How does a small helical protein grip a surface where greasy side chains lie among histidines and charged groups? It has to cover the nonpolar patches without crowding them or burying a polar group with no partner. That is the problem facing an 84-residue minibinder against a eukaryotic Arf-GAP domain-containing protein. Every structure and outcome here is computed, not measured.

Target: MDPLKQQLFELQKREDNKLCFDCGAHHPQWASVTHGIFFCLECSGVHRSLGVHLTFVRSVTMDKWSEDQVKRMQLGGMVRCHM

Starting binder: SPRRRARIVYRVFQRLGRRALRERGISLDERLARVLFRLMAFSFMLLEEGVPAELPREPFGSRREARAFYEEAQREVERALRAA

In silico complex, binder last:
Amino acid sequence: MDPLKQQLFELQKREDNKLCFDCGAHHPQWASVTHGIFFCLECSGVHRSLGVHLTFVRSVTMDKWSEDQVKRMQLGGMVRCHM
Amino acid sequence: SPRRRARIVYRVFQRLGRRALRERGISLDERLARVLFRLMAFSFMLLEEGVPAELPREPFGSRREARAFYEEAQREVERALRAA
Repeated sequence: MDPLKQQLFELQKREDNKLCFDCGAHHPQWASVTHGIFFCLECSGVHRSLGVHLTFVRSVTMDKWSEDQVKRMQLGGMVRCHM
Repeated sequence: SPRRRARIVYRVFQRLGRRALRERGISLDERLARVLFRLMAFSFMLLEEGVPAELPREPFGSRREARAFYEEAQREVERALRAA
């Protein structure tokens, strides 16, 4: 398994990442790299409608991820866990 | 508490964001608008925590307008936090 994907899967196990950021659906498999948040398939469509300059959507399972993108997800989790 | 603060921030941005759209005559799908305002609030909180982030500039026509909006939002959040 890709080491970066393994890090993402570990992040998804955190309590603050178990639910869709926008609607609370379980097991979100999509993310905004821009904001470091996870969301469900339905909400991913809403994010894509806003435009990549505002929110850059990636599939946790289907897309390739860079180190910088994984770092952004880690940072976003820091804010979400305080909320 | 951090959760109470977050709820206040989200509520402020929902109210001010909707006003900003109305002032500009912009009609936006309700779900799309709600996500936009949550992203504004989340980016605002990332910056408060010292995490590098860019505040959304939609729907503002200039940096000056966007700055004024976020400055007002900060004042409203501070006001709401002082209310016991």

The binder's second helix lies across the site, flanked by its first helix and a loop. All mutations are in the binder, and each mutant is compared with the best design so far, the incumbent.

## Mutant 1: P2->I, E49->K

P2, in helix 1, touches target H82; E49, in helix 2, touches target V79. Is this pair an upgrade?

Prediction: no, more of a sidegrade. I2 adds target M83 and K49 still meets V79, so the charge at 49 seems to matter little.

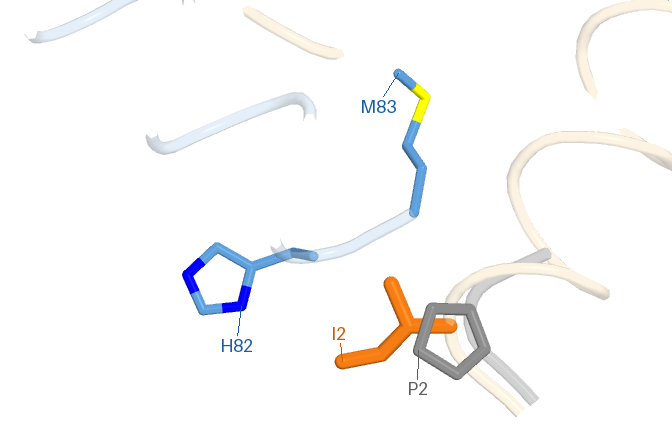
P2->I beside target H82 and M83, with the old side chain gray, the new one orange and target residues blue. The close-ups each come from a single predicted structure, whose polar contacts are dashed; the text counts only contacts that most of the models share.

## Mutant 2: Y10->I, L39->Q

Y10, in helix 1, rests on target M83. L39, midway along helix 2, nestles among target H35, H47, L54 and T55. Keep, cut, or indifferent?

Prediction: cut; binding worsens sharply. No reliable binding arrangement emerges. Burying a polar amide at 39 is a plausible cause, though Y10->I may contribute.

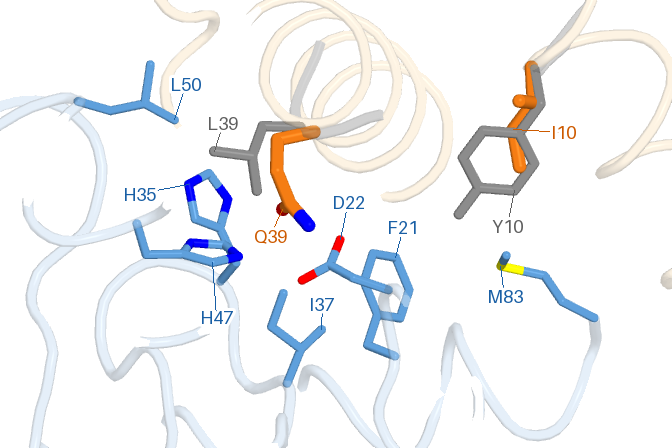
L39->Q and Y10->I laid onto the earlier pose, near target H35, H47 and M83.

## Mutant 3: L36->E, P56->M

L36, in helix 2, grazes target L50 and L54; P56, in the loop, leans on L54. How does this pair rate?

Prediction: very harmful. The binder finds no convincing placement. A carboxylate beside two leucines could be costly, as could losing proline's stiffness.

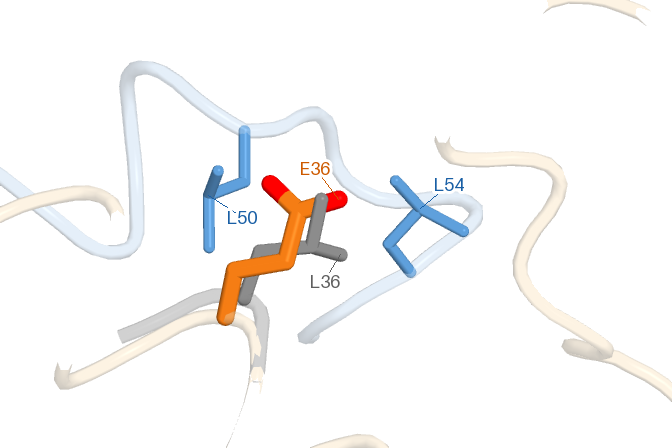
L36->E beside target L50 and L54.

## Mutant 4: L32->R

L32, early in helix 2, contacts target V46 and L50. Is arginine an upgrade?

Prediction: yes, a large one, and the new incumbent. R32 keeps only L50, while binder L36 and V51 pick up target L54 and M78. Arginine's stem may cover the leucine while its charge stays in water, but the contacts hardly explain so large a gain.

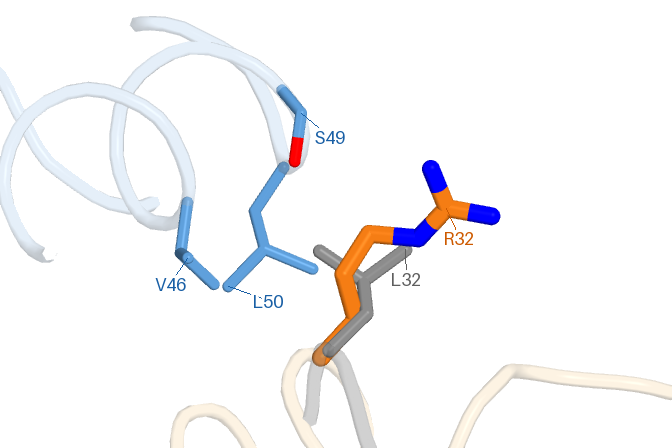
L32->R beside target V46, S49 and L50.

## Mutant 5: L46->F

L46, late in helix 2, touches target V79. What's the call on phenylalanine?

Prediction: cut; binding is much worse. The ring adds target H35 and G76, but binder F42 already lies against both, so the two rings may crowd each other.

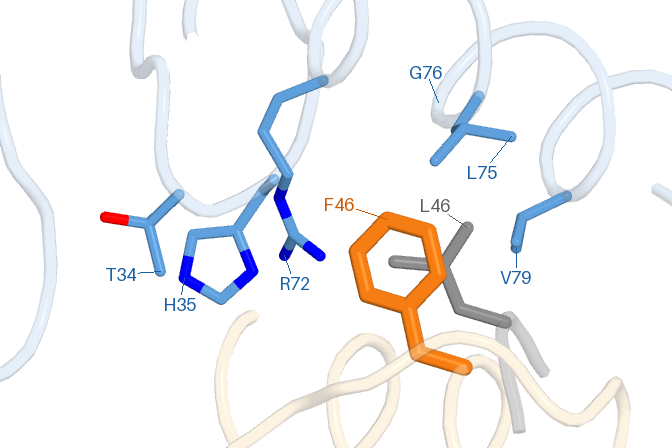
L46->F near target H35, G76 and V79.

## Mutant 6: Y10->R, V35->I

Y10 now has no stable target contact. V35, in helix 2, sits on target V46, H47 and L50. How do these mutations rate?

Prediction: harmful, most likely. R10 reaches target M83 and I35 adds D22, but binder L36 and V51 lose their recent gains. Extra bulk at 35 may nudge the helix, though neither mutation is tested alone.

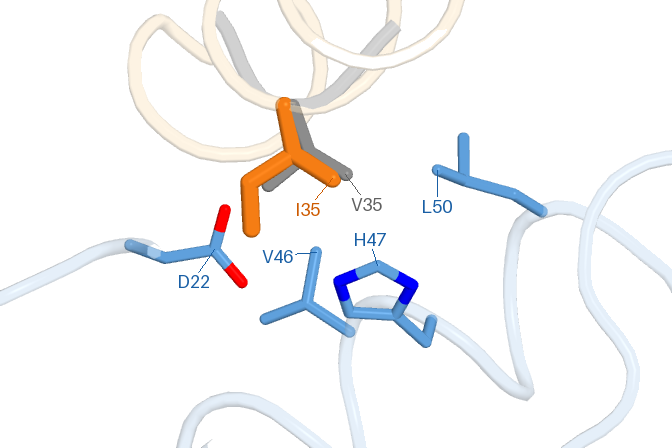
V35->I among target D22, V46, H47 and L50.

## Mutant 7: L39->H, M45->L

L39 fills the hollow between target H35, H47, L54 and T55, while M45, further along helix 2, touches target V79. An upgrade?

Prediction: no, a steep downgrade, with no trustworthy pose. A second polar replacement suggests that 39 needs a nonpolar side chain, although it again has a companion mutation.

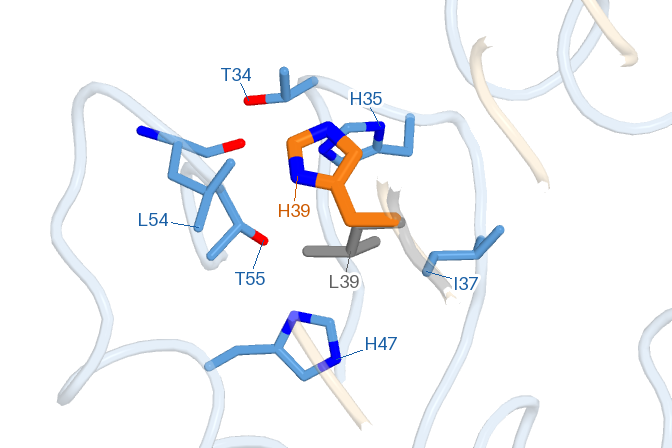
L39->H laid onto the earlier pose, among target H35, H47, L54 and T55.

## Mutant 8: R38->M, E58->R

R38, in helix 2, lies against target F21, hydrogen-bonds to its backbone and forms a salt bridge with D22. E58, in the loop, hydrogen-bonds to target H53. Keep or cut?

Prediction: cut; binding falls a long way. M38 retains F21 packing but has no charge or side-chain hydrogen-bond donor, and R58 finds no lasting partner. The lost polar links probably matter.

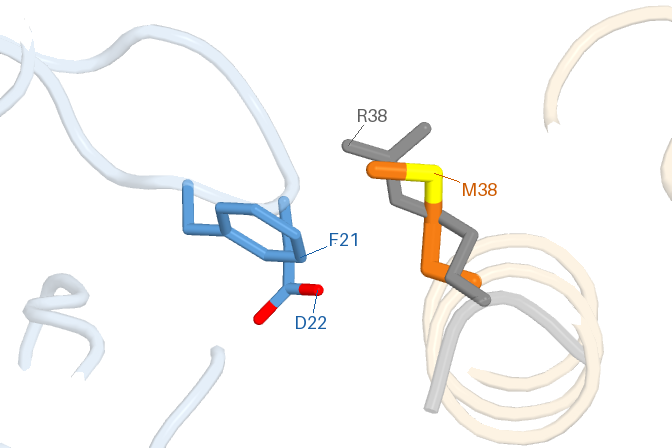
R38->M beside target F21 and D22.

## Mutant 9: Y10->A, L46->F

Y10 has no firm hold on the target, and L46 touches target V79. How does this combination rate?

Prediction: strongly harmful. A10 only brushes target M83. F46 again adds H35 and G76, while binder S43 loses its hydrogen bond to H35. Trimming position 10 apparently leaves the suspected crowding unrelieved.

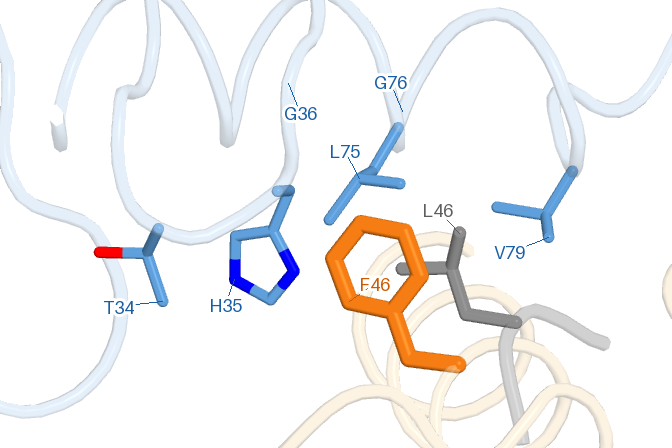
L46->F near target T34, H35, G76 and V79.

## Mutant 10: F42->I, L46->F

F42 spreads over target F21, H35, I37, G76, V79, R80 and M83; L46, one turn along, touches V79. Is this an upgrade?

Prediction: yes, a big one, and both mutations join the incumbent. I42 keeps to target F21, H35 and I37, while F46 covers H35, R72, G76 and V79. The smaller isoleucine probably makes room for the ring that fares badly beside F42. Binder R38 loses its salt bridge, so that link looks dispensable here.

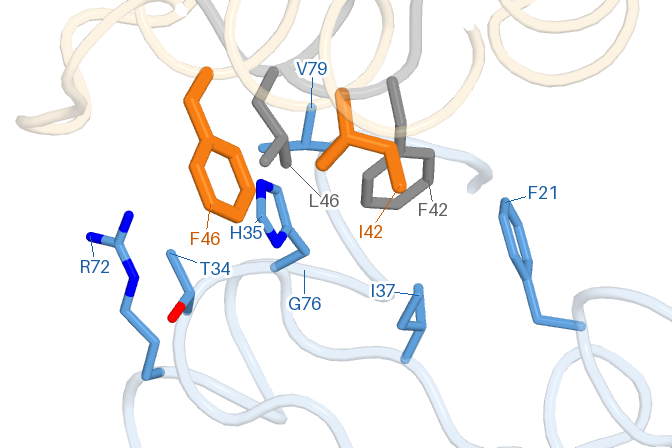
F42->I and L46->F against target F21, H35, I37, R72, G76 and V79.

## Mutant 11: Y10->H, F46->L

Y10 now contacts target F21, and F46 spans target H35, R72, G76 and V79. What's the call?

Prediction: cut; binding worsens. H10 barely reaches F21, and L46 merely skims target T34, R72 and G76. With isoleucine at 42, leucine may leave the space underfilled, though H10 could share the blame.

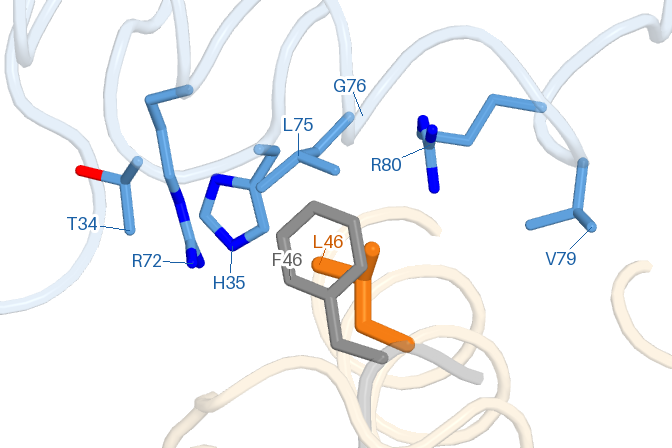
F46->L near target T34, R72, G76 and V79.

## Mutant 12: P2->A, E49->A

P2 now touches target C81, and E49 touches target V79. How do two alanines rate?

Prediction: beneficial, and both are carried forward. A2 meets target C81, H82 and M83; A49 meets V79 and M83. Small methyl groups may let the target's tail settle closer, but the credit cannot be divided.

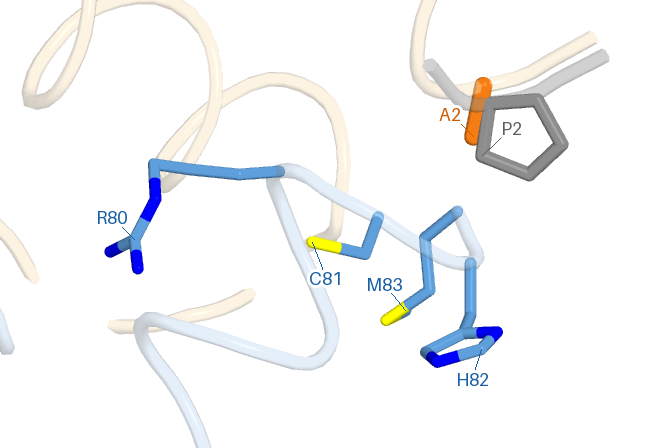
P2->A beside target C81, H82 and M83.

## Mutant 13: E58->R

E58 hydrogen-bonds to target H53 and rests on L54. Is reversing its charge an upgrade?

Prediction: no, a sidegrade, so E58 stays. R58 hydrogen-bonds to the backbone of target L50 instead. This tolerance points to R38->M as the trouble in mutant 8, although the background has changed.

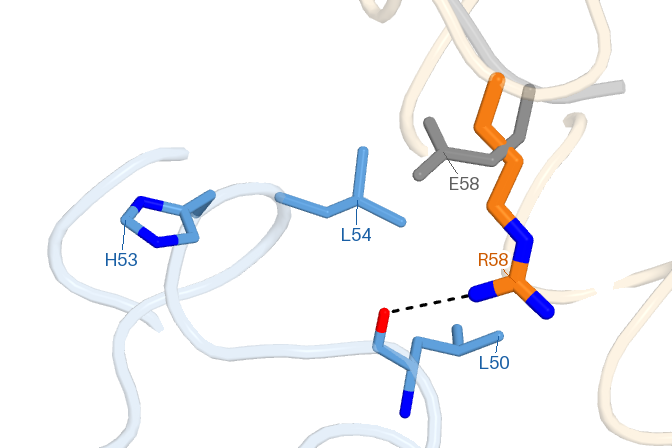
E58->R near target L50, H53 and L54.

## Mutant 14: L39->F, F46->L

L39 contacts target H35, H47 and T55; F46 covers target H35, R72, G76 and V79. Keep, cut, or indifferent?

Prediction: cut; binding drops steeply. F39 trades H47 for target L50 and L54, L46 keeps just H35 and V79, and binder P56 and E58 lose their contacts. The ring at 39 may displace the loop, compounding the thinner packing at 46.

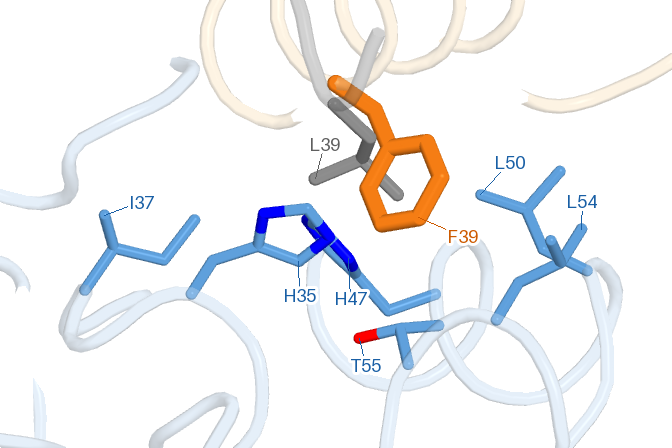
L39->F among target H35, H47, L50, L54 and T55.

## Mutant 15: R32->K

R32 lies against target L50. How does lysine rate?

Prediction: neutral, most likely, so R32 remains. K32 touches target V46, S49 and L50. Either long, positively charged side chain seems to serve.

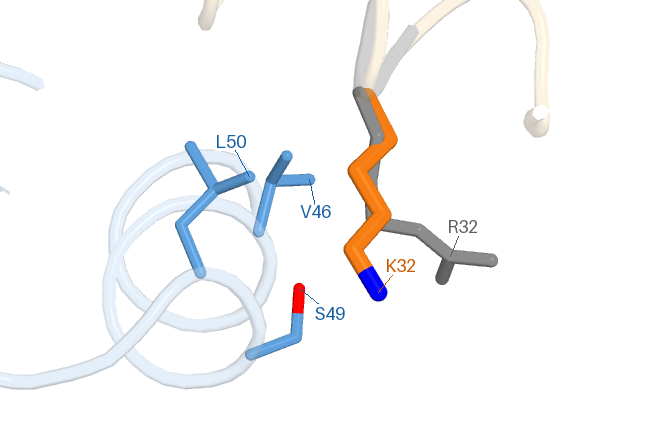
R32->K beside target V46, S49 and L50.

## Mutant 16: P52->A, P56->H

In the loop, P52's backbone hydrogen-bonds to target R72, and P56 rests on target L54. Is replacing both an upgrade?

Prediction: no, a major downgrade. H56 still meets L54, but A52 loses the hydrogen bond and binder F46 slips off target H35. Alanine can make the same backbone bond, so the prolines probably act through loop shape.

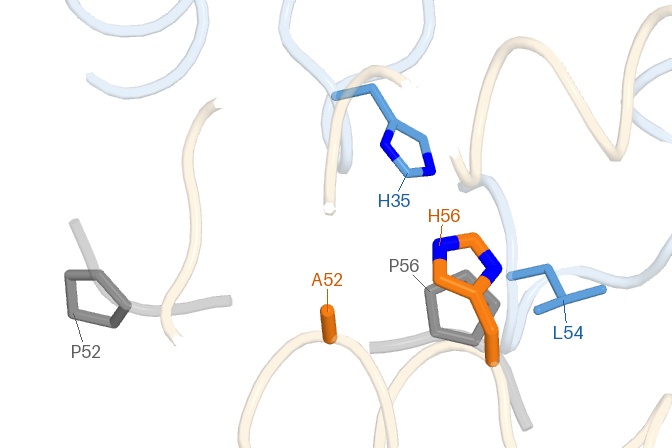
P56->H and P52->A, shown with target H35 and L54.

## Mutant 17: R31->K, A49->G

R31, early in helix 2, packs against target E42 and forms a salt bridge with it. A49 touches target V79 and M83. What's the call?

Prediction: cut; binding is far worse. K31 preserves the bridge and adds target V46, whereas G49 loses its contacts. Glycine is the likelier culprit, since it removes the methyl group and tends to loosen helices.

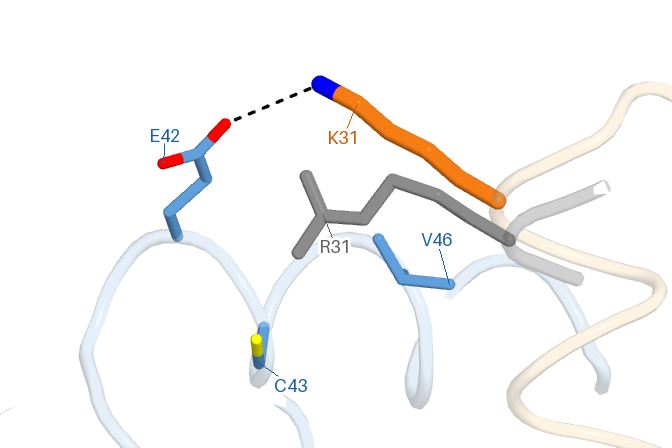
R31->K beside target E42, C43 and V46.

## Mutant 18: R24->L, E58->L

R24, in helix 1, makes no sustained target contact; E58 engages target H53 and L54. How do two leucines rate?

Prediction: neutral, and neither is kept. L24 stays clear of the target, and L58 grazes target L50 and L54. The hydrogen bond to H53 appears to contribute little.

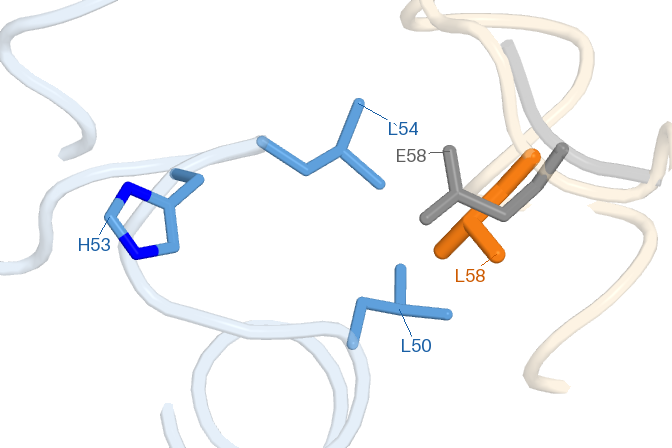
E58->L near target L50, H53 and L54.

## What this target wants

The best design is mutant 12, carrying P2->A, L32->R, F42->I, L46->F and E49->A. Its interface is modelled with confidence, and its predicted binding is far better than the starting design's.

Final binder: SARRRARIVYRVFQRLGRRALRERGISLDERRARVLFRLMAISFMFLEAGVPAELPREPFGSRREARAFYEEAQREVERALRAA

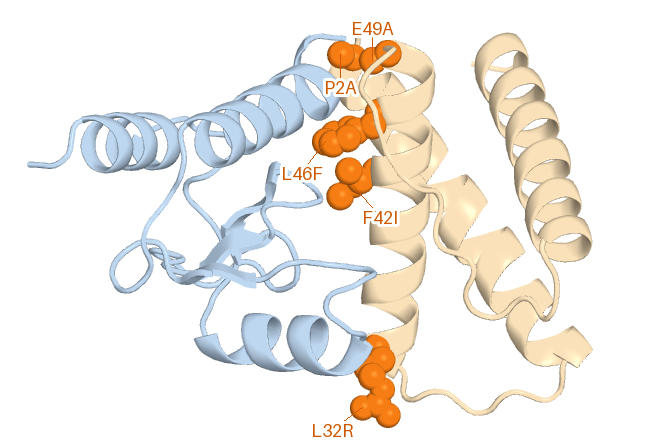
The final complex, with the target pale blue, the binder pale orange and the side chains changed from the start as orange spheres.

The predictions favor a fitted nonpolar stripe along binder helix 2: valine at 35 against target V46, H47 and L50, leucine at 39 by target H35 and H47, and isoleucine at 42 paired with phenylalanine at 46 over target G76 and V79. Alanines at 2 and 49 suit the target's tail around M83.

At the margins, they favor arginine or lysine at 32, arginine at 38 to reach the backbone of target F21, a positive charge at 31 facing target E42, and the loop prolines at 52 and 56. Position 58 is permissive.

The clearest thing to avoid is phenylalanine at both 42 and 46. Polar or aromatic residues at 39, an acid at 36 and glycine at 49 also look unfavorable, though each is seen only alongside another mutation.